Substitutions in a minibinder against Sinorhizobium thioredoxin

The target is thiol reductase thioredoxin from Sinorhizobium.

Target sequence: MPTAPNEHPTDGKVDTCTFPEEVLNSPLPVVAAFSGEHCLPCDAIAFSLKEIATELAGKLKVVKIDVDENLDLAARYGVRGVPTLLMFKGGEVADIYVGTGSLRSWISKALA

Starting binder sequence: NLSYEIELKGKITEFIKRYLDALPARRKMSSKKRKREIAKIRKELLEHMNEMKAKGVAKNYDEPLQFFIKLWNEVVKERQ

Predicted starting complex, target first:
Amino acid sequence: MPTAPNEHPTDGKVDTCTFPEEVLNSPLPVVAAFSGEHCLPCDAIAFSLKEIATELAGKLKVVKIDVDENLDLAARYGVRGVPTLLMFKGGEVADIYVGTGSLRSWISKALA
Amino acid sequence: NLSYEIELKGKITEFIKRYLDALPARRKMSSKKRKREIAKIRKELLEHMNEMKAKGVAKNYDEPLQFFIKLWNEVVKERQ
Repeated sequence: MPTAPNEHPTDGKVDTCTFPEEVLNSPLPVVAAFSGEHCLPCDAIAFSLKEIATELAGKLKVVKIDVDENLDLAARYGVRGVPTLLMFKGGEVADIYVGTGSLRSWISKALA
Repeated sequence: NLSYEIELKGKITEFIKRYLDALPARRKMSSKKRKREIAKIRKELLEHMNEMKAKGVAKNYDEPLQFFIKLWNEVVKERQ
């Protein structure tokens, strides 16, 4: 009997040092979720992303980037506030989500 | 139904206000008490989102998330 996939689907915390390998060199599309310490909407998005990541296991990778600990990454990608989600495909930014509208619709569109 | 949606809006709105009151810029409580309150609020947020799924209001977290973000923006705007 096959076991259920990941019991920890969104624990992928990424920083400046791990970002090239975890995001830019990823064979899968990556949602990079920029968040901060005092961001309740970031927490709400994380709950929904955990659900989505489980559904799309093997098709989408989700990582979390703390902007307060990674100001250089935030600046590099023009991230001026949280929450901000960037969809990466082949190491390039394909789309951006800032909390407006359906997260599921955004992911479906960005993956197409 | 409408009665549940009104009750939920009230609960989530009060929830957001508790969180904003707990932020460091307010200086209303000690650092340890603040961290405990924030952790409790985060847990309560997940419980509310799960409750919406369990009651059939939503089949996944997408609609609860949109509902929460809308209310969050309204409360933050009111406090500015």

All structures and outcomes here are computed predictions, untested by experiment.

1. Problem: Met49, on binder helix 2, rests against target Ala44 and Phe47. Is M49F predicted to be good or bad for binding? Solution: Good, by a large margin. Phe49 lies against Phe47, suggesting that an aromatic ring suits this partner better than a flexible chain does. M49F is carried forward.

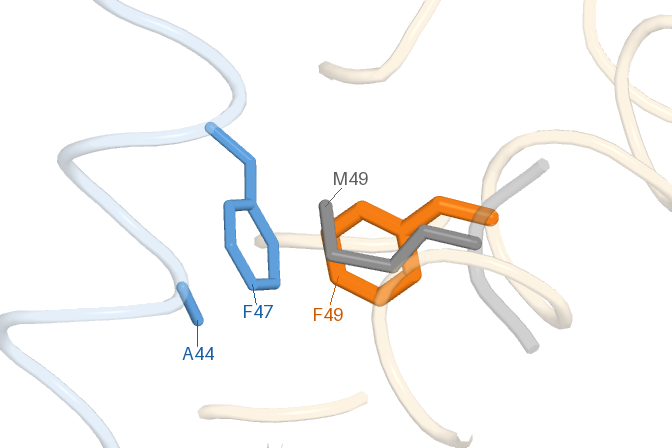
M49F beside target Ala44 and Phe47, with the old side chain gray, the new one orange and target residues blue. Dashes in these pictures mark polar contacts in a single prediction; a bond that most other predictions lack is treated as absent in the text.

2. Problem: Ile38, on binder helix 2, grazes target His38. Is I38L a predicted upgrade over the best design so far? Solution: No, it is a sideways move and is not kept. Leucine meets the histidine more fully, but that contact seems to add little.

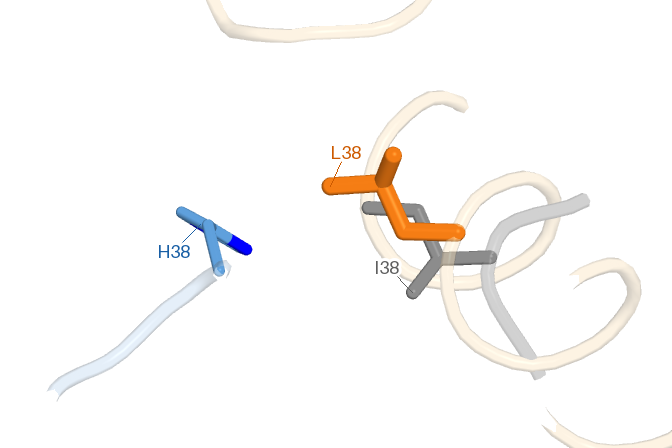
I38L beside target His38.

3. Problem: Tyr61, on binder helix 3, contacts target Phe47, Ser48 and Glu51, and its backbone hydrogen-bonds to Glu51. Does Y61I enhance predicted binding? Solution: No, it greatly reduces it. Isoleucine keeps the same partners, so the contacts alone do not explain the loss. Its branched shape may fit here less well.

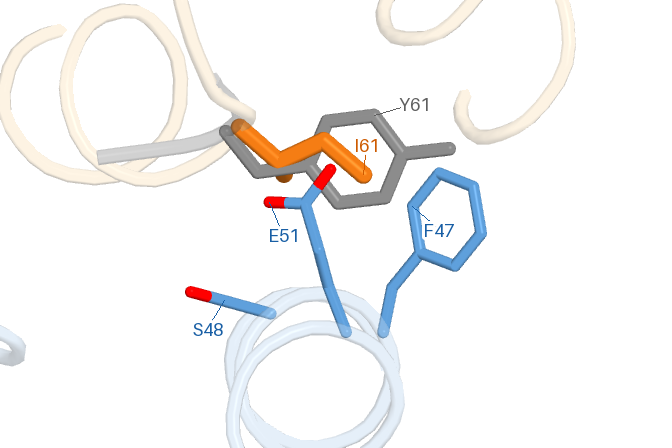
Y61I beside target Phe47, Ser48 and Glu51.

4. Problem: Leu65, on binder helix 3, nestles among target Ala44, Ile45 and Leu103. Would L65F make predicted binding weaker or stronger? Solution: Much weaker, most likely. The ring loses Leu103, while binder Ile69 loses target Ile45 and Gly99. Despite new hydrogen bonds elsewhere, a bulky, rigid group probably disturbs the seating of this helix.

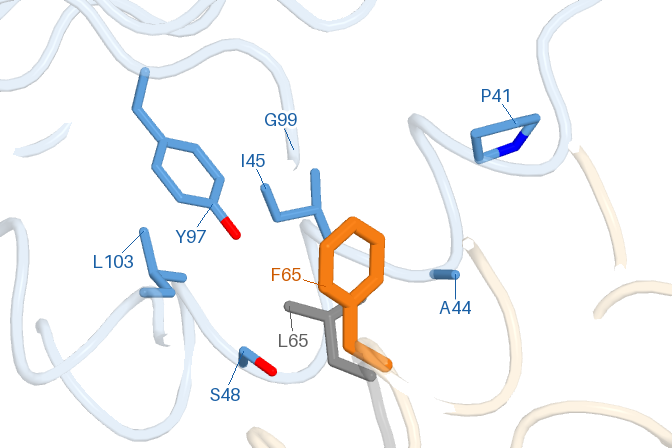
L65F among target residues including Ala44, Ile45 and Leu103.

5. Problem: Tyr19, on binder helix 1, touches target Leu40 and hydrogen-bonds to the backbone of Cys39. Would one anticipate poorer binding with Y19L? Solution: Yes, far weaker binding is expected. Leucine still reaches Leu40 but has no hydroxyl, and the missing hydrogen bond is a likely cause.

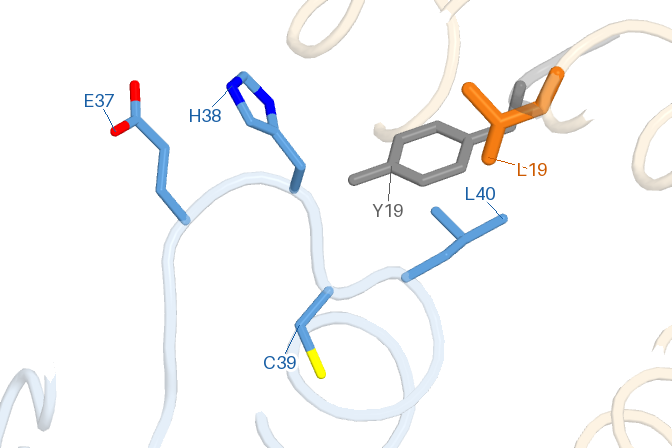
Y19L beside target Glu37, His38, Cys39 and Leu40.

6. Problem: Phe68, on binder helix 3, covers target Leu40, Pro41 and Ala44. Does F68Y leave predicted binding unchanged? Solution: No, it goes down. Tyrosine makes no lasting contact with the target, perhaps because its hydroxyl is hard to bury against this nonpolar patch.

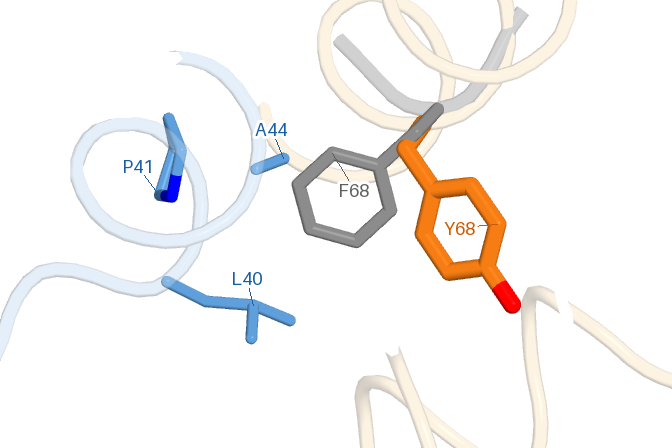
F68Y beside target Leu40, Pro41 and Ala44.

7. Problem: Binder Tyr19 lies against target Leu40 and bonds to the Cys39 backbone. Is Y19K good or bad for predicted binding? Solution: Very bad. The binder cannot be placed reliably, so its new contacts are unknown. As with leucine, the likely cost is losing a ring that both packs and positions a hydroxyl.

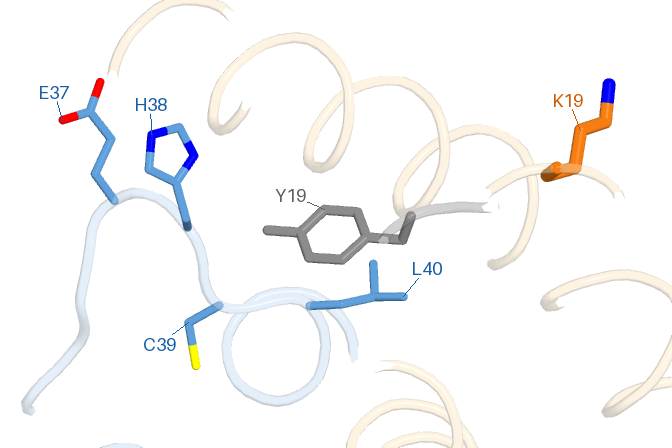
Y19K laid onto the earlier design's pose, beside target Glu37, His38, Cys39 and Leu40.

8. Problem: Asp62, on binder helix 3, hydrogen-bonds to target Ser102 and the backbone of Leu103 and Arg104. Is D62L a predicted upgrade? Solution: No, it is a steep downgrade, with no dependable bound arrangement. Leucine's side chain cannot accept hydrogen bonds, so an anchor is probably lost.

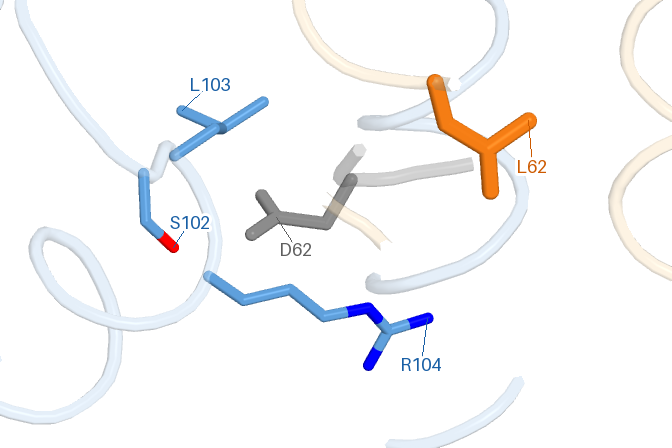
D62L laid onto the earlier design's pose, beside target Ser102, Leu103 and Arg104.

9. Problem: Arg26, on binder helix 1, has no persistent target partner. Does R26L enhance computed binding? Solution: Yes, it does. Leu26 only brushes target His38, but binder Tyr19 gains a hydrogen bond to that residue's backbone. Binder Leu45 reaches target Asp43, and binder Ile69 trades Ile45 and Gly99 for Pro41. The benefit may therefore come from a small repositioning. R26L is carried forward with M49F.

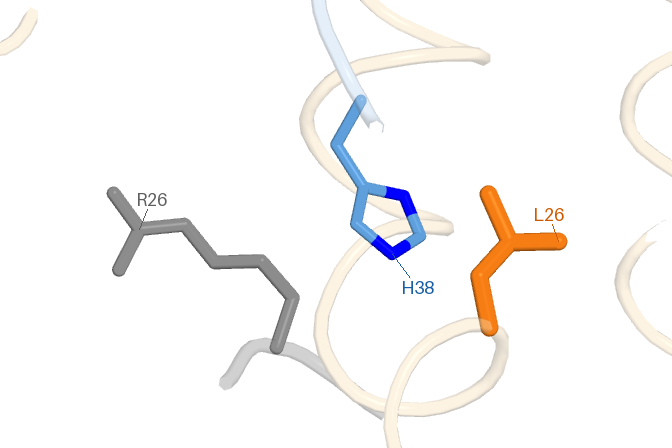
R26L beside target His38, with the old binder laid onto the new pose.

10. Problem: Trp72, on binder helix 3, lies over target Leu40 and Pro41. Would the W72D variant bind more weakly than the best design so far, or more strongly? Solution: Far more weakly, by prediction, and no trustworthy complex emerges. A small, charged side chain presumably cannot replace a broad ring over nonpolar residues.

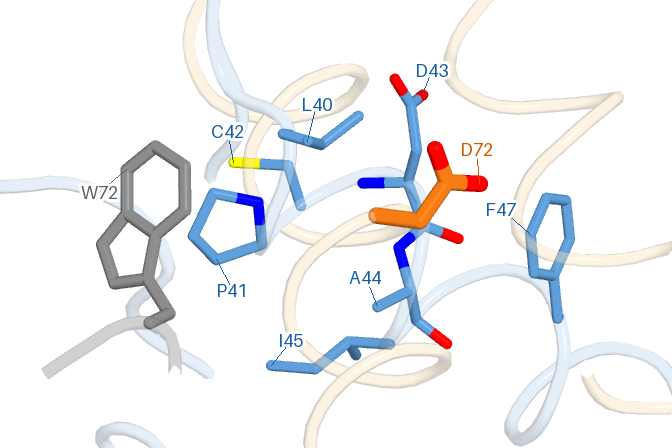
W72D laid onto the earlier design's pose, near target residues including Leu40 and Pro41.

11. Problem: Leu45, on binder helix 2, touches target Leu40, Asp43, Ala44 and Phe47. Would one anticipate poorer binding with L45D? Solution: Yes, much weaker binding is expected. Aspartate retains only Phe47. It probably gives up hydrophobic packing while bringing a negative charge near Asp43.

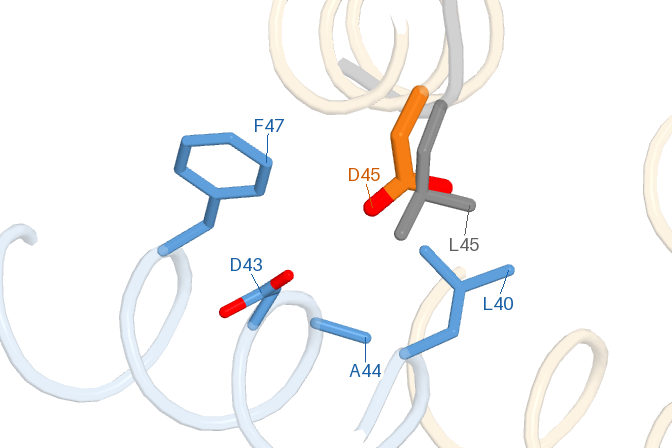
L45D beside target Leu40, Asp43, Ala44 and Phe47.

12. Problem: Ile6, on binder helix 1, makes no regular contact with the target. Does I6E leave modelled binding unchanged? Solution: Yes, essentially, and it is not kept. Glutamate also stays clear of the target, which likely explains why the charge is tolerated.

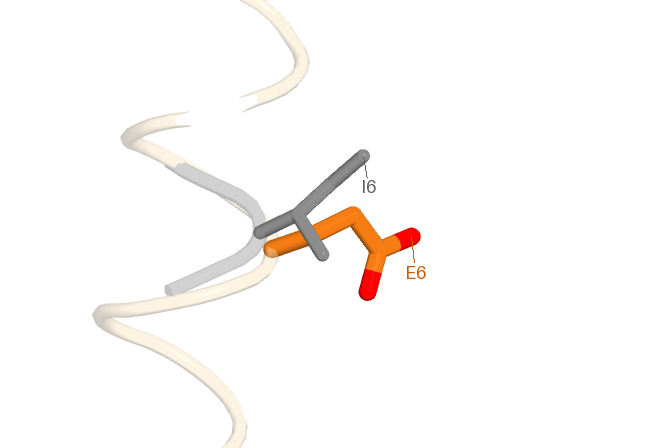
I6E, with no target residue close enough to be drawn.

13. Problem: Binder Leu65 sits against target Ala44, Ile45 and Leu103. Is L65M good or bad for predicted binding? Solution: Neither, so leucine stays. Methionine keeps those partners and adds Ser48. Its flexible chain can probably adapt to a space that phenylalanine fits poorly.

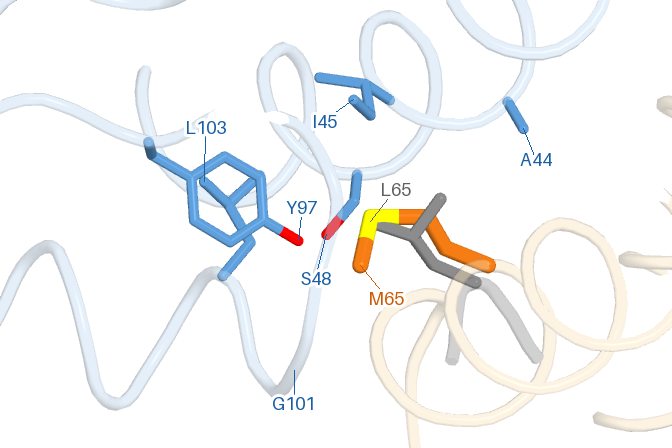
L65M among target residues including Ala44, Ile45, Ser48 and Leu103.

14. Problem: With R26L in place, binder Asp62 still bonds to target Ser102, Leu103 and Arg104. Is D62L a predicted upgrade in this setting? Solution: No, it is again a large downgrade, with no reliable placement. The gain from R26L apparently cannot make up for these hydrogen bonds.

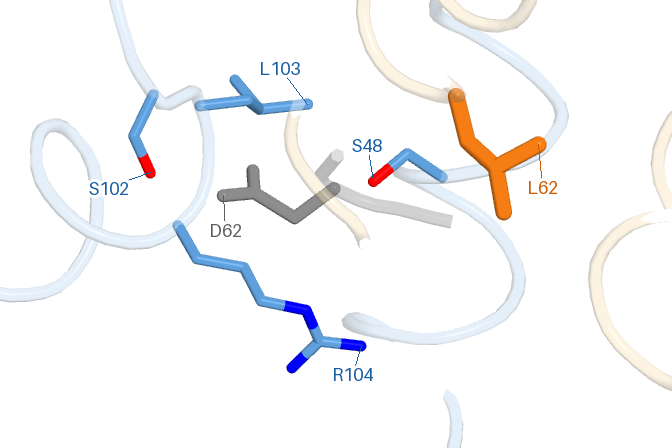
D62L laid onto the earlier design's pose, beside target Ser48, Ser102, Leu103 and Arg104.

15. Problem: Binder Tyr61 lies along target Phe47, Ser48 and Glu51. Does Y61D enhance predicted binding? Solution: No, it reduces it. Aspartate forms a salt bridge with target Arg104, but loses Phe47 and approaches the negative Glu51 and Glu55. Together with Y61I, this suggests that the ring matters, with the salt bridge perhaps softening the loss here.

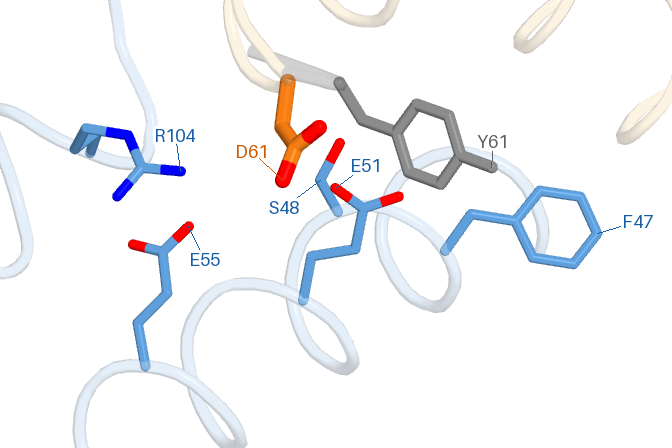
Y61D beside target Phe47, Ser48, Glu51, Glu55 and Arg104.

16. Problem: Lys53, on binder helix 2, forms a salt bridge with target Glu51. Would K53N make predicted binding weaker or stronger? Solution: Probably neither; the two are roughly equal, and lysine stays. Asparagine holds no contact with the target, so the bridge seems to contribute little, as is common for ion pairs exposed to water.

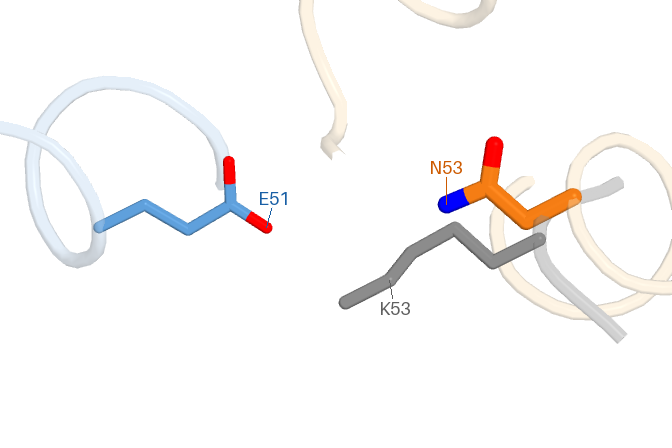
K53N beside target Glu51.

17. Problem: Leu46, on binder helix 2, leans on target Phe47. Would one anticipate poorer binding with L46E? Solution: No, comparable binding is expected, and the substitution is not kept. Glutamate still touches Phe47, possibly through its methylene groups while its charge faces water.

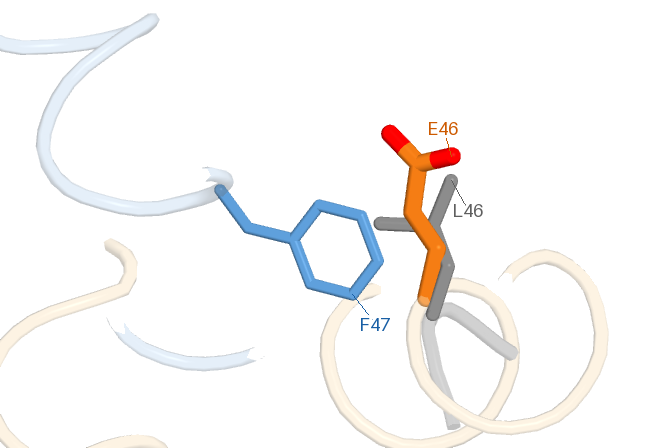
L46E beside target Phe47.

18. Problem: Binder Leu45 fits against target Leu40, Asp43, Ala44 and Phe47. Does L45F leave predicted binding unchanged? Solution: No, it falls sharply. Phenylalanine keeps the same partners, and although binder Arg42 loses Phe47, the contacts do not readily explain so large a drop. The ring may crowd a space suited to leucine.

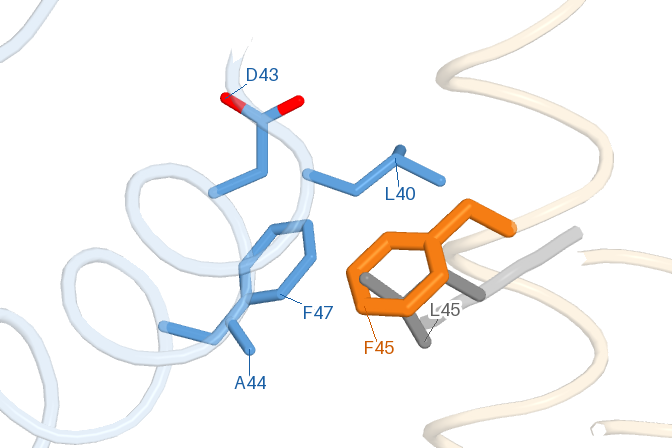
L45F beside target Leu40, Asp43, Ala44 and Phe47.

19. Problem: Binder Ile38 now lightly touches target Glu37 and His38. Is I38H good or bad for predicted binding? Solution: Neither, so isoleucine stays. The new histidine hydrogen-bonds to target Asp43, while binder Leu45 loses its contact there. As with I38L, the position appears tolerant.

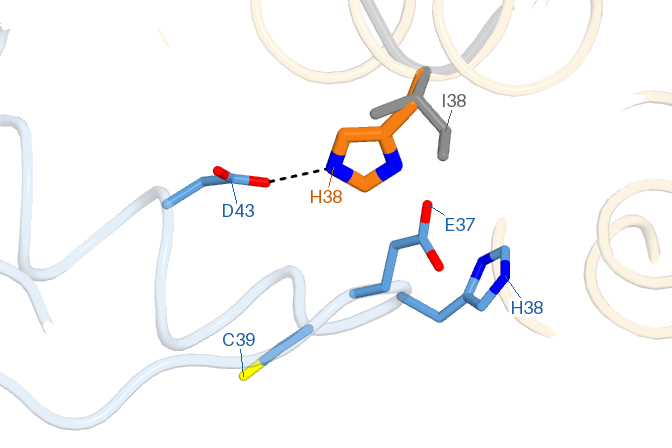
I38H beside target Glu37, His38, Cys39 and Asp43.

The best design overall is M49F/R26L. It is predicted to bind far better than the starting design, and its interface is modelled with confidence.

Final binder sequence: NLSYEIELKGKITEFIKRYLDALPALRKMSSKKRKREIAKIRKELLEHFNEMKAKGVAKNYDEPLQFFIKLWNEVVKERQ

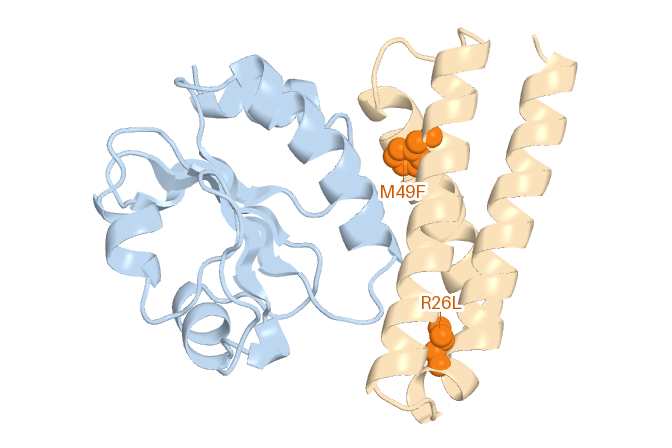
The whole final complex, with the target pale blue, the binder pale orange and the M49F/R26L side chains as orange spheres.

The predictions favor a binder that covers the target's nonpolar Leu40, Pro41, Ala44 and Phe47 with closely fitted side chains. On the binder, that means Phe68 and Trp72 over target Leu40 and Pro41, and Phe49 and Tyr61 against target Phe47. They also favor leucine at binder position 45 and leucine or methionine at 65. Two polar anchors appear to matter: binder Tyr19, bonding to the target backbone at His38 or Cys39, and binder Asp62, bonding to target Ser102 through Arg104. Leucine is favored over arginine at binder position 26, probably for indirect reasons.

The predictions argue against phenylalanine at binder positions 45 and 65, aspartate at 45, 61 and 72, isoleucine at 61, an added hydroxyl at 68, and removal of either polar anchor. Binder positions 6, 38, 46 and 53 tolerate the substitutions tried, with no clear predicted gain.